The target is a serine/threonine protein kinase from Streptomyces, or possibly just one domain of it.

Target sequence: MRKSILAAAFAVTATAALTAPAGAVAPSSPVSAHVTPSVSAAARPSGTVPLSFSFIYRLDSSEWTQNAGRTSLTLNSCTSGSGRPFVVTLWEDGWTGDTNHGARTLTCKRGSSAVWKAPNKGDYYLSFTKGDDGDKIAGTASRTTP

The binder is an antibody Fv, starting from these VH and VL sequences: VH: QVQLVQSGAEVKKPGSSVKVSCKASGGSISDYPISWVRQAPGQGLEWMGWIFPYNGETNYAQKFQGRVIITADESSNTAYMELNSLKSEDTAVYYCAKLDKKGYKYGGKIHTEYSIIWGQGTMVTVSS VL: DIVLTQTPLSLPVSLGDQASISCRSSQSLLNSLGNNKLHWYLQKPGQSPKLLIYKGSNRASGVPDRFSGSGSGTDFTLKISRVEAEDLGVYFCSQKLRLLPITFGAGTKLELK

Here is the predicted structure of the unmutated complex.
């Protein structure tokens, strides 16, 4: 009678893949009501950062620091039961209130993108929203900042 | 440096409304949200809400929802707070406040200096 | 809403004393960037509040180095190494986390014995 060897294989996979040393940090998860939140990245003033998202009606990302300039989000994958579009809003965190830099409607498919012009060097986050119809939207994206 | 100058003191009767202005100089009101905060005599600070004047978006404290209206006029560089259905417990000094960020060069690097600019306050007295 | 609890509410001192004021938050103020979203203000009699310390420990422009802020998450402290007459007044802590209402502590009155 063979003992399960699956436990040994599981332990091996946990030690290597999650600590890749390329200076990239997976995004951390923001607070969410219904879904696995996205993972935050370490703050970087510029570059492209991967993120994942999964939500039913609202998801707020972790914050990042960036310079003023062109800011974009491009979907690399997206699934939806309804095919309904969703909205992504760029926010700037502030001490006397948060600044809404515009909402953008995205189709849930690869290559859909949103672009903003961030007016200030500062701390920013994204809000993903749609109607609360019970449909789950999930996917991956690349965030590019100046 | 940004400065915020508020309208003068007002004496109001219960059930009336007040509209306090907050005019910016030395910078635009449109770059950061304007918060409104009040302080009853001998009491602490109470946040009422904020507006982002660029797009007019507001966020109100639940206590004031339905009674407060915060607006802005970019052309006059002025924000406004209107409080309706005044009661004696609305007697307070009303402040506007705004984040100010500016950059400067030092040692070949660009640095950001942060401050919160407050208006001088507007006393609103509600008495019968 | 996030509740900020300041202690003490009144702090009698002699000039030259060290003063220490505590602010405790009902939930963590540490954001995903590792910044503590807690700020300290001084309000002198008849004046508007003035920012002293932002993000837990950073002195605002023009604030003397006898003021220092420390702490993280839920527990924060403002210290004055040598109290001067111009330091008298009411000290408030305040927080601003994204998308939450701004709240203030009740204040600590720094006053002469």
């Amino acid at each position: 009678m063979r003992k399960s060897i699956l436990a040994a294989a599981f332990a091996v996979t946990a030690t290597a893949a999650l600590t890749a040393p390329a200076g990239a940090v997976a995004p951390s998860s923001p607070v969410s009501a219904h879904v696995t939140p996205s993972v935050s990245a370490a703050a970087r003033p510029s570059g492209t950062v991967p993120l994942s998202f999964s939500f039913i009606y609202r998801l707020d990302s972790s914050e990042w620091t960036q310079n003023a300039g062109r800011t974009s989000l491009t979907l690399n994958s997206c699934t939806s039961g309804s095919g309904r579009p969703f909205v992504v809003t760029l926010w700037e965190d502030g001490w006397t209130g948060d600044t809404n830099h515009g909402a953008r409607t995205l189709t849930c498919k690869r290559g859909s993108s949103a672009v903003w012009k961030a007016p200030n060097k500062g701390d920013y986050y994204l809000s993903f929203t749609k109607g609360d119809d019970g449909d789950k939207i999930a996917g991956t994206a690349s965030r590019t900042t100046p | 440096q940004v400065q915020l100058v508020q309208s003068g003191a007002e004496v109001k009767k219960p059930g009336s409304s007040v509209k306090v202005s907050c005019k910016a100089s030395g910078g635009s009101i449109s770059d950061y949200p304007i918060s409104w905060v009040r302080q009853a005599p001998g009491q602490g600070l109470e946040w009422m809400g904020w507006i982002f004047p660029y797009n007019g978006e507001t966020n109100y404290a639940q206590k004031f929802q339905g009674r407060v209206i915060i607006t802005a006029d970019e052309s006059s560089n002025t924000a406004y707070m209107e409080l309706n259905s005044l009661k004696s417990e609305d007697t307070a000094v009303y402040y506007c406040a705004k984040l100010d960020k500016k950059g400067y060069k030092y040692g070949g690097k660009i640095h950001t200096e942060y401050s919160i600019i407050w208006g001088q306050g507007t006393m609103v007295t509600v008495s019968s | 809403d996030i509740v900020l609890t300041q202690t003490p509410l009144s702090l009698p001192v002699s000039l030259g004393d060290q003063a220490s004021i505590s602010c405790r938050s009902s939930q963590s103020l540490l954001n995903s960037l590792g910044n503590n979203k807690l700020h300290w203000y001084l309000q002198k009699p008849g004046q508007s509040p003035k920012l002293l310390i932002y993000k837990g420990s950073n002195r605002a422009s023009g604030v003397p180095d006898r003021f220092s802020g420390s702490g993280s998450g839920t527990d924060f402290t403002l210290k004055i190494s040598r109290v001067e007459a111009e330091d008298l007044g009411v000290y408030f802590c305040s927080q601003k986390l994204r998308l939450l209402p701004i709240t203030f502590g009740a204040g600590t009155k720094l006053e002469l014995k």

The site centers on a loop from Asp93 to Asp98, with Trp95 and Thr96 in the middle and acidic residues on either side. Around it lie the adjoining strands and the stretches Asp60 to Thr65 and Asn120 to Tyr125. Antibody residues are marked VH or VL and numbered sequentially along each chain; unmarked residues are the target's. All structures and binding changes here are computed predictions, unconfirmed by measurement.

With the starting Fv as the working design, the first variant changes VH lysine 101 to phenylalanine and VL lysine 55 to tyrosine, and it ranks far lower. The VH lysine hydrogen-bonds to the Lys121 backbone, while the VL lysine lies against Trp95 and forms a salt bridge with Asp123. The variant gives no reliable model of the complex. Removing two positive charges beside an acidic site is a plausible cause.

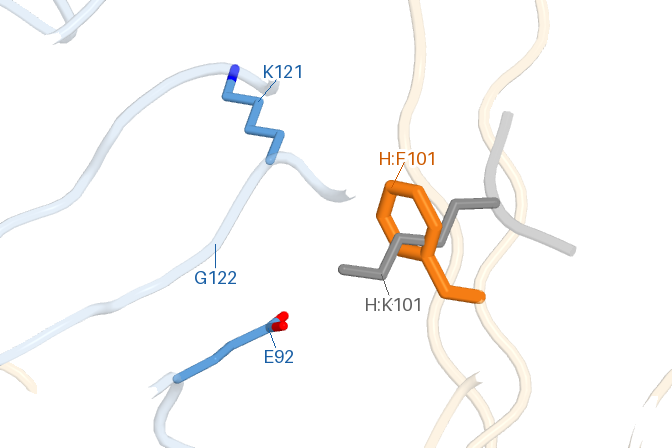
VH lysine 101 to phenylalanine near Glu92, Lys121 and Gly122, with the old side chain gray, the new one orange and target residues blue. These views use one predicted model apiece and draw its polar contacts as dashes; only those that persist from model to model count as bonds in the text.

Changing VH proline 33 to alanine and VL lysine 37 to arginine is computed to be unfavorable. Alanine keeps the backbone hydrogen bond to Thr96 and the contact with Gly97 but no longer reaches Asp98, and VH Glu57 loses Asn100. Arginine preserves the lysine's salt bridge to Asp93, so the visible losses are on the VH side.

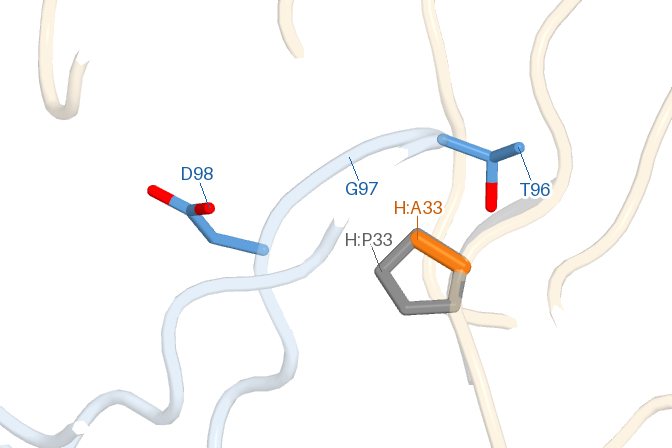
VH proline 33 to alanine beside Thr96, Gly97 and Asp98, with the old binder overlaid on the new pose.

VH alanine 97 to threonine, paired with VL isoleucine 102 to alanine, ranks lower. The isoleucine rests against Thr96 and the original alanine grazes it, whereas neither replacement keeps a stable target contact. The binder shifts and VH Pro33 loses its hydrogen bond to Thr96, suggesting that the surroundings of this threonine are easily disturbed.

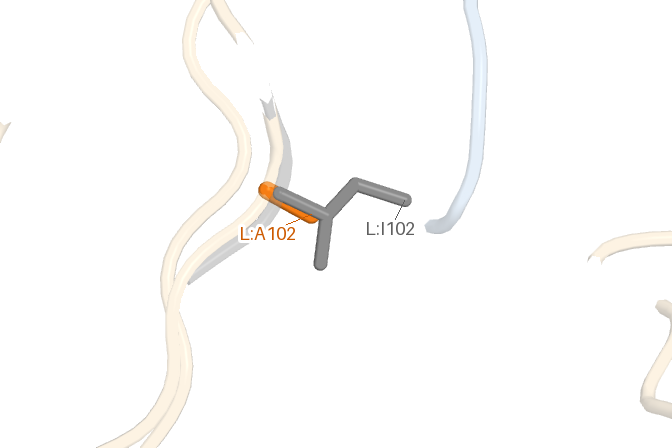
VL isoleucine 102 to alanine, with the old binder overlaid on the new pose and no target residue near enough to draw.

Mutating VH proline 33 to isoleucine and VH serine 35 to threonine is computed to be strongly unfavorable. Both original residues hydrogen-bond to Thr96, and without them no dependable pose emerges. Two β-branched side chains may crowd the loop, although their effects cannot be separated.

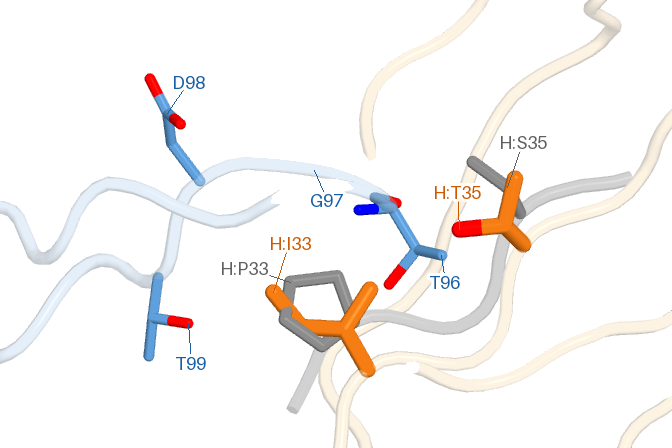
VH proline 33 to isoleucine and serine 35 to threonine, overlaid on the earlier pose beside Thr96 to Thr99.

VL arginine 98 to glutamine, on its own, ranks far lower. Arginine hydrogen-bonds to the Ser61 backbone and lies against Glu63 and Tyr125; with glutamine, the binder cannot be placed with confidence. Glutamine is polar but shorter and neutral, so reach and positive charge probably matter in this acidic corner.

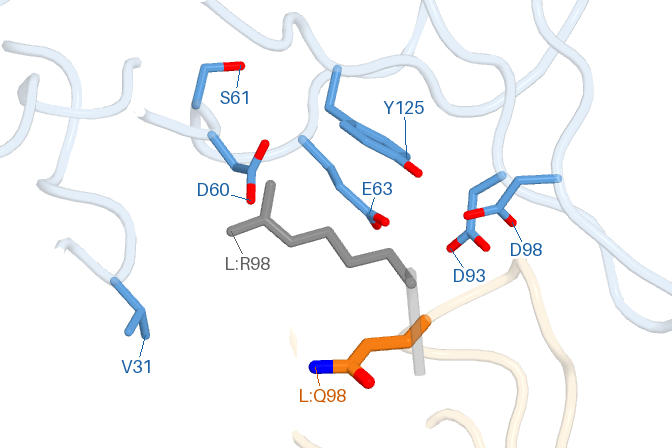
VL arginine 98 to glutamine, overlaid on the earlier pose among residues including Asp60, Ser61, Glu63 and Tyr125.

Replacing VH glutamate 57 with leucine is computed to be unfavorable. Glutamate touches Trp91 and both contacts and hydrogen-bonds to Asn100, while leucine retains only Trp91. A polar side chain seems better suited to this edge of the site.

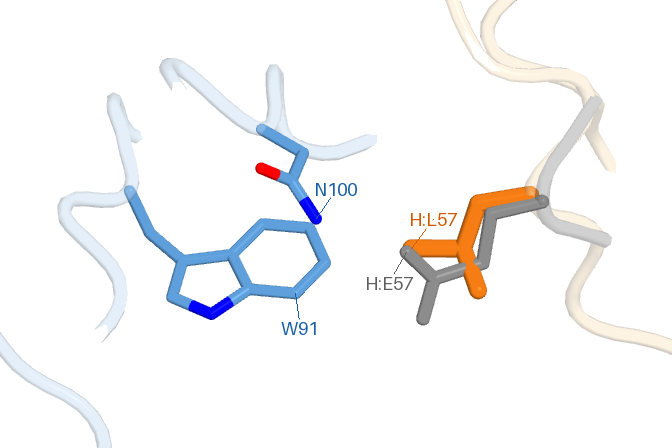
VH glutamate 57 to leucine near Trp91 and Asn100, with the old binder overlaid on the new pose.

The variant combining VH proline 33 to leucine with VH isoleucine 116 to phenylalanine ranks much lower. The proline sits along Thr96 to Asp98 and the isoleucine against Trp95 and Thr96. Enlarging both leaves no trustworthy pose, perhaps because the loop no longer fits between them.

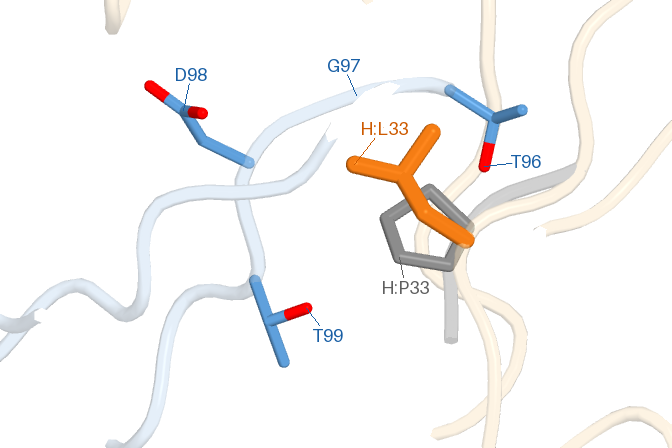
VH proline 33 to leucine, overlaid on the earlier pose beside Thr96 to Thr99.

Trimming VL isoleucine 102 to valine ranks lower. Valine, one carbon shorter, loses steady contact with Thr96, and a new salt bridge from VL Lys37 to Glu63 does not compensate. Together with the alanine variant, this suggests that the isoleucine's length is needed to reach the threonine.

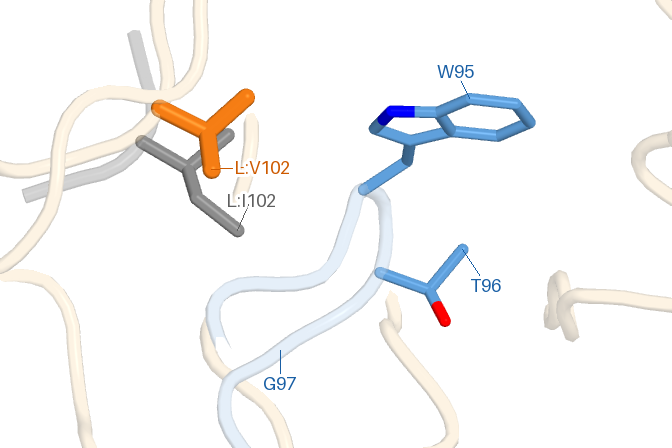
VL isoleucine 102 to valine near Trp95, Thr96 and Gly97.

VH tyrosine 54 to glycine together with VH glutamate 57 to aspartate is computed to be favorable, and the variant becomes the working design. Neither residue at VH position 54 holds a steady target contact. Aspartate still touches Asn100, unlike leucine, but gives up the hydrogen bond and the Trp91 contact. The contacts do not explain the gain, and neither mutation can be credited alone.

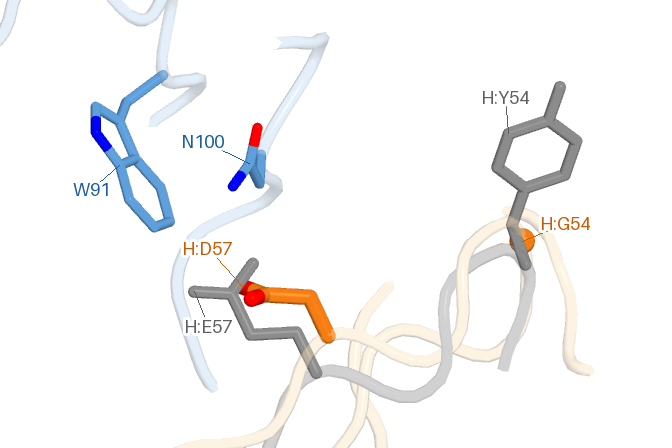
VH glutamate 57 to aspartate and tyrosine 54 to glycine, shown with Trp91 and Asn100.

On that background, VH proline 33 to valine with VH isoleucine 116 to glutamine ranks far lower. Valine only brushes Asp98 and Thr99, and glutamine loses the isoleucine's contact with Trp95. The binder moves, and the hydrogen bonds to Thr96 from VH positions 33, 35 and 99 all disappear. New packing against Thr96 appears to be a poor substitute for them.

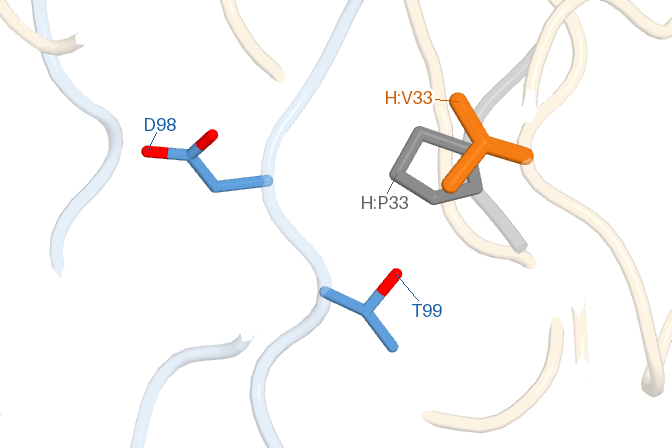
VH proline 33 to valine near Asp98 and Thr99, with the old binder overlaid on the new pose.

Exchanging VL lysine 96 for methionine is computed to be unfavorable. Lysine forms salt bridges with both Asp93 and Asp98 and hydrogen-bonds to the Gly94 backbone. Methionine has a similar shape but no charge, and in a shifted pose it simply leans on Trp95 and Thr96. The amino group probably ties the loop's two acidic ends to the antibody.

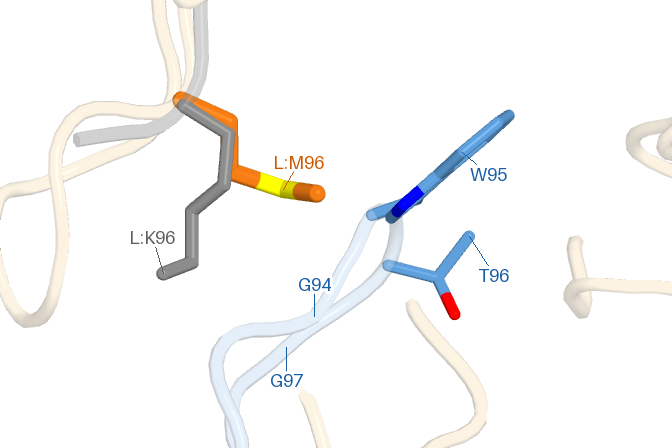
VL lysine 96 to methionine beside Gly94 to Gly97, with the old binder overlaid on the new pose.

A variant with VH serine 35 to histidine and VL serine 32 to threonine ranks far lower. Histidine keeps the serine's contacts with Thr96, and threonine adds hydrogen bonds to Glu63. However, the pose shifts, and VH Pro33 and VH Leu99 lose their backbone bonds to Thr96. Gains at the rim seem unable to offset disruption at the center.

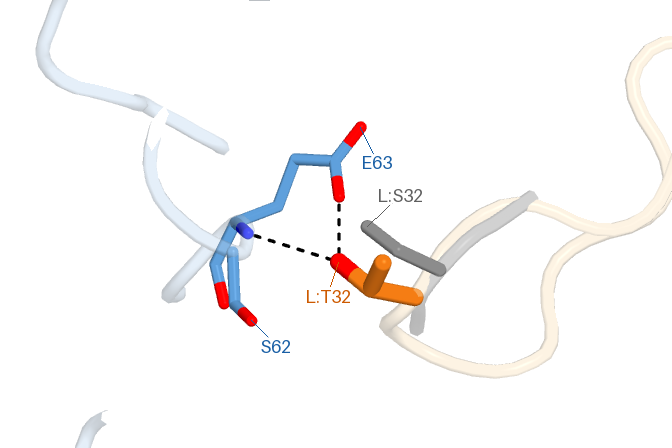
VL serine 32 to threonine beside Ser62 and Glu63.

VH proline 33 to arginine is computed to be strongly unfavorable. Proline fits along Thr96 to Thr99, and arginine yields no credible pose despite the acidic residues nearby. This single mutation implicates the position directly, and it fits a need for proline's compact, rigid ring, since the smaller alanine also appears in a lower-ranked variant.

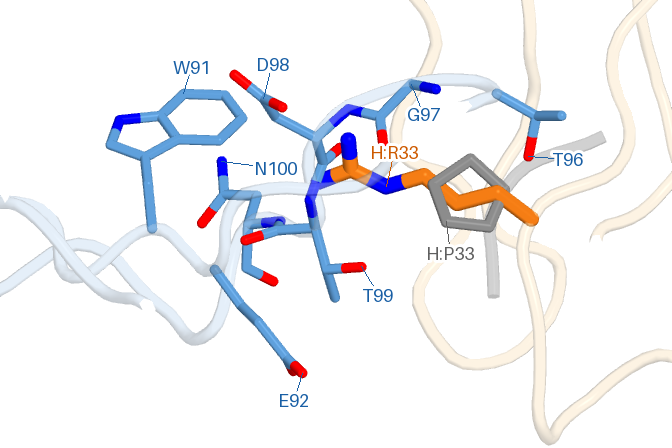
VH proline 33 to arginine, overlaid on the earlier pose near Trp91, Glu92 and Thr96 to Asn100.

Changing VH leucine 99 to glutamate and VH lysine 101 to arginine ranks higher, and both mutations enter the working design. Glutamate keeps the leucine's contact with Trp95 and backbone bond to Thr96, and adds a hydrogen bond to the Trp95 backbone. Arginine retains the bond to Lys121 and gains a salt bridge with Glu92. Either or both could account for the improvement, as each adds a polar interaction while preserving the old ones.

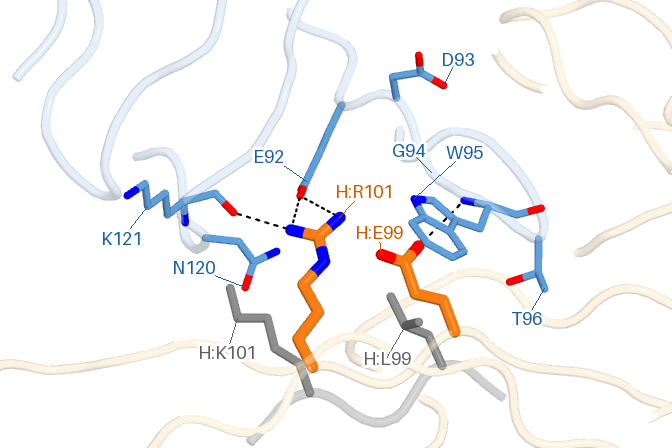
VH lysine 101 to arginine and leucine 99 to glutamate, with Glu92 to Thr96, Asn120 and Lys121.

VL lysine 37 to arginine, this time alone, is computed to be favorable and is carried forward. Its broad guanidinium group suits this spot: the side chain keeps the Asp93 salt bridge, adds a hydrogen bond to the Gly94 backbone and packs against Trp95. Elsewhere, VL Arg98 gains a salt bridge to Glu63, while VL Tyr54 leaves Trp95. The earlier loss may therefore have come from VH Ala33, though the background also differs.

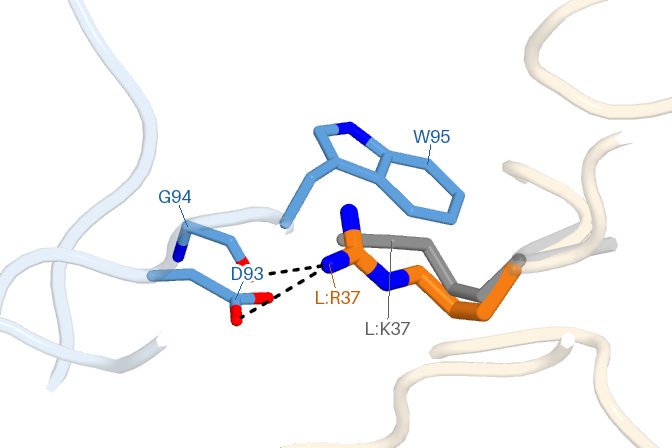
VL lysine 37 to arginine beside Asp93, Gly94 and Trp95, with the old binder overlaid on the new pose.

VL serine 32 to aspartate with VL leucine 99 to glutamine ranks about level, and the working design stays unchanged. Aspartate reproduces the serine's contacts with Ser62 and Glu63. Glutamine retains the leucine's packing against Trp91 and Asp98 and adds a hydrogen bond to Tyr125, with no clear net benefit.

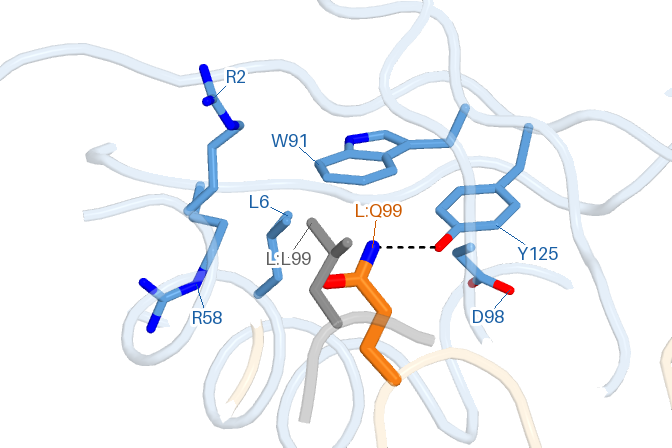
VL leucine 99 to glutamine among residues including Arg58, Trp91, Asp98 and Tyr125.

The best design thus carries VH Gly54, Asp57, Glu99 and Arg101, along with VL Arg37. It ranks far higher than the start, and its interface is predicted with confidence.

Final sequences: VH: QVQLVQSGAEVKKPGSSVKVSCKASGGSISDYPISWVRQAPGQGLEWMGWIFPGNGDTNYAQKFQGRVIITADESSNTAYMELNSLKSEDTAVYYCAKEDRKGYKYGGKIHTEYSIIWGQGTMVTVSS VL: DIVLTQTPLSLPVSLGDQASISCRSSQSLLNSLGNNRLHWYLQKPGQSPKLLIYKGSNRASGVPDRFSGSGSGTDFTLKISRVEAEDLGVYFCSQKLRLLPITFGAGTKLELK

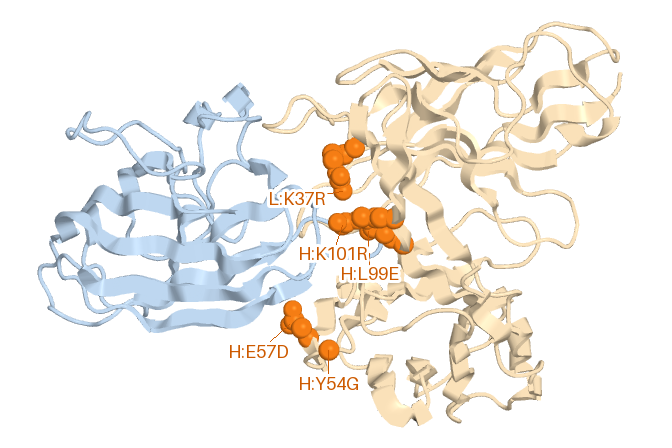
The final complex, with the target pale blue, the binder pale orange and side chains that differ from the start as orange spheres.

For this target, the predictions favor a close fit around Trp95 and Thr96, surrounded by positive charge. Thr96 is held by hydrogen bonds from the backbones of VH Pro33 and VH Glu99 and from the small VH Ser35, with VL Ile102 and VH Ile116 supplying aliphatic packing. Trp95 rests against VH Tyr114, VH Glu99, VL His39 and VL Arg37. Long basic side chains meet the acidic residues: VL Lys96 at Asp93 and Asp98, VL Arg37 at Asp93, VH Arg101 at Glu92, and VL Arg98 at Glu63.

The predictions argue against replacing VH Pro33, adding bulk beside the central loop, shortening VL Ile102, or neutralizing VL Lys96 or VL Arg98. There is more latitude at the rim, in VH positions 54 and 57 and VL positions 32 and 99, though polar residues fare better than leucine at VH position 57. Extra polar contacts look most useful when they reach the central loop and leave the hydrogen bonds to Thr96 intact.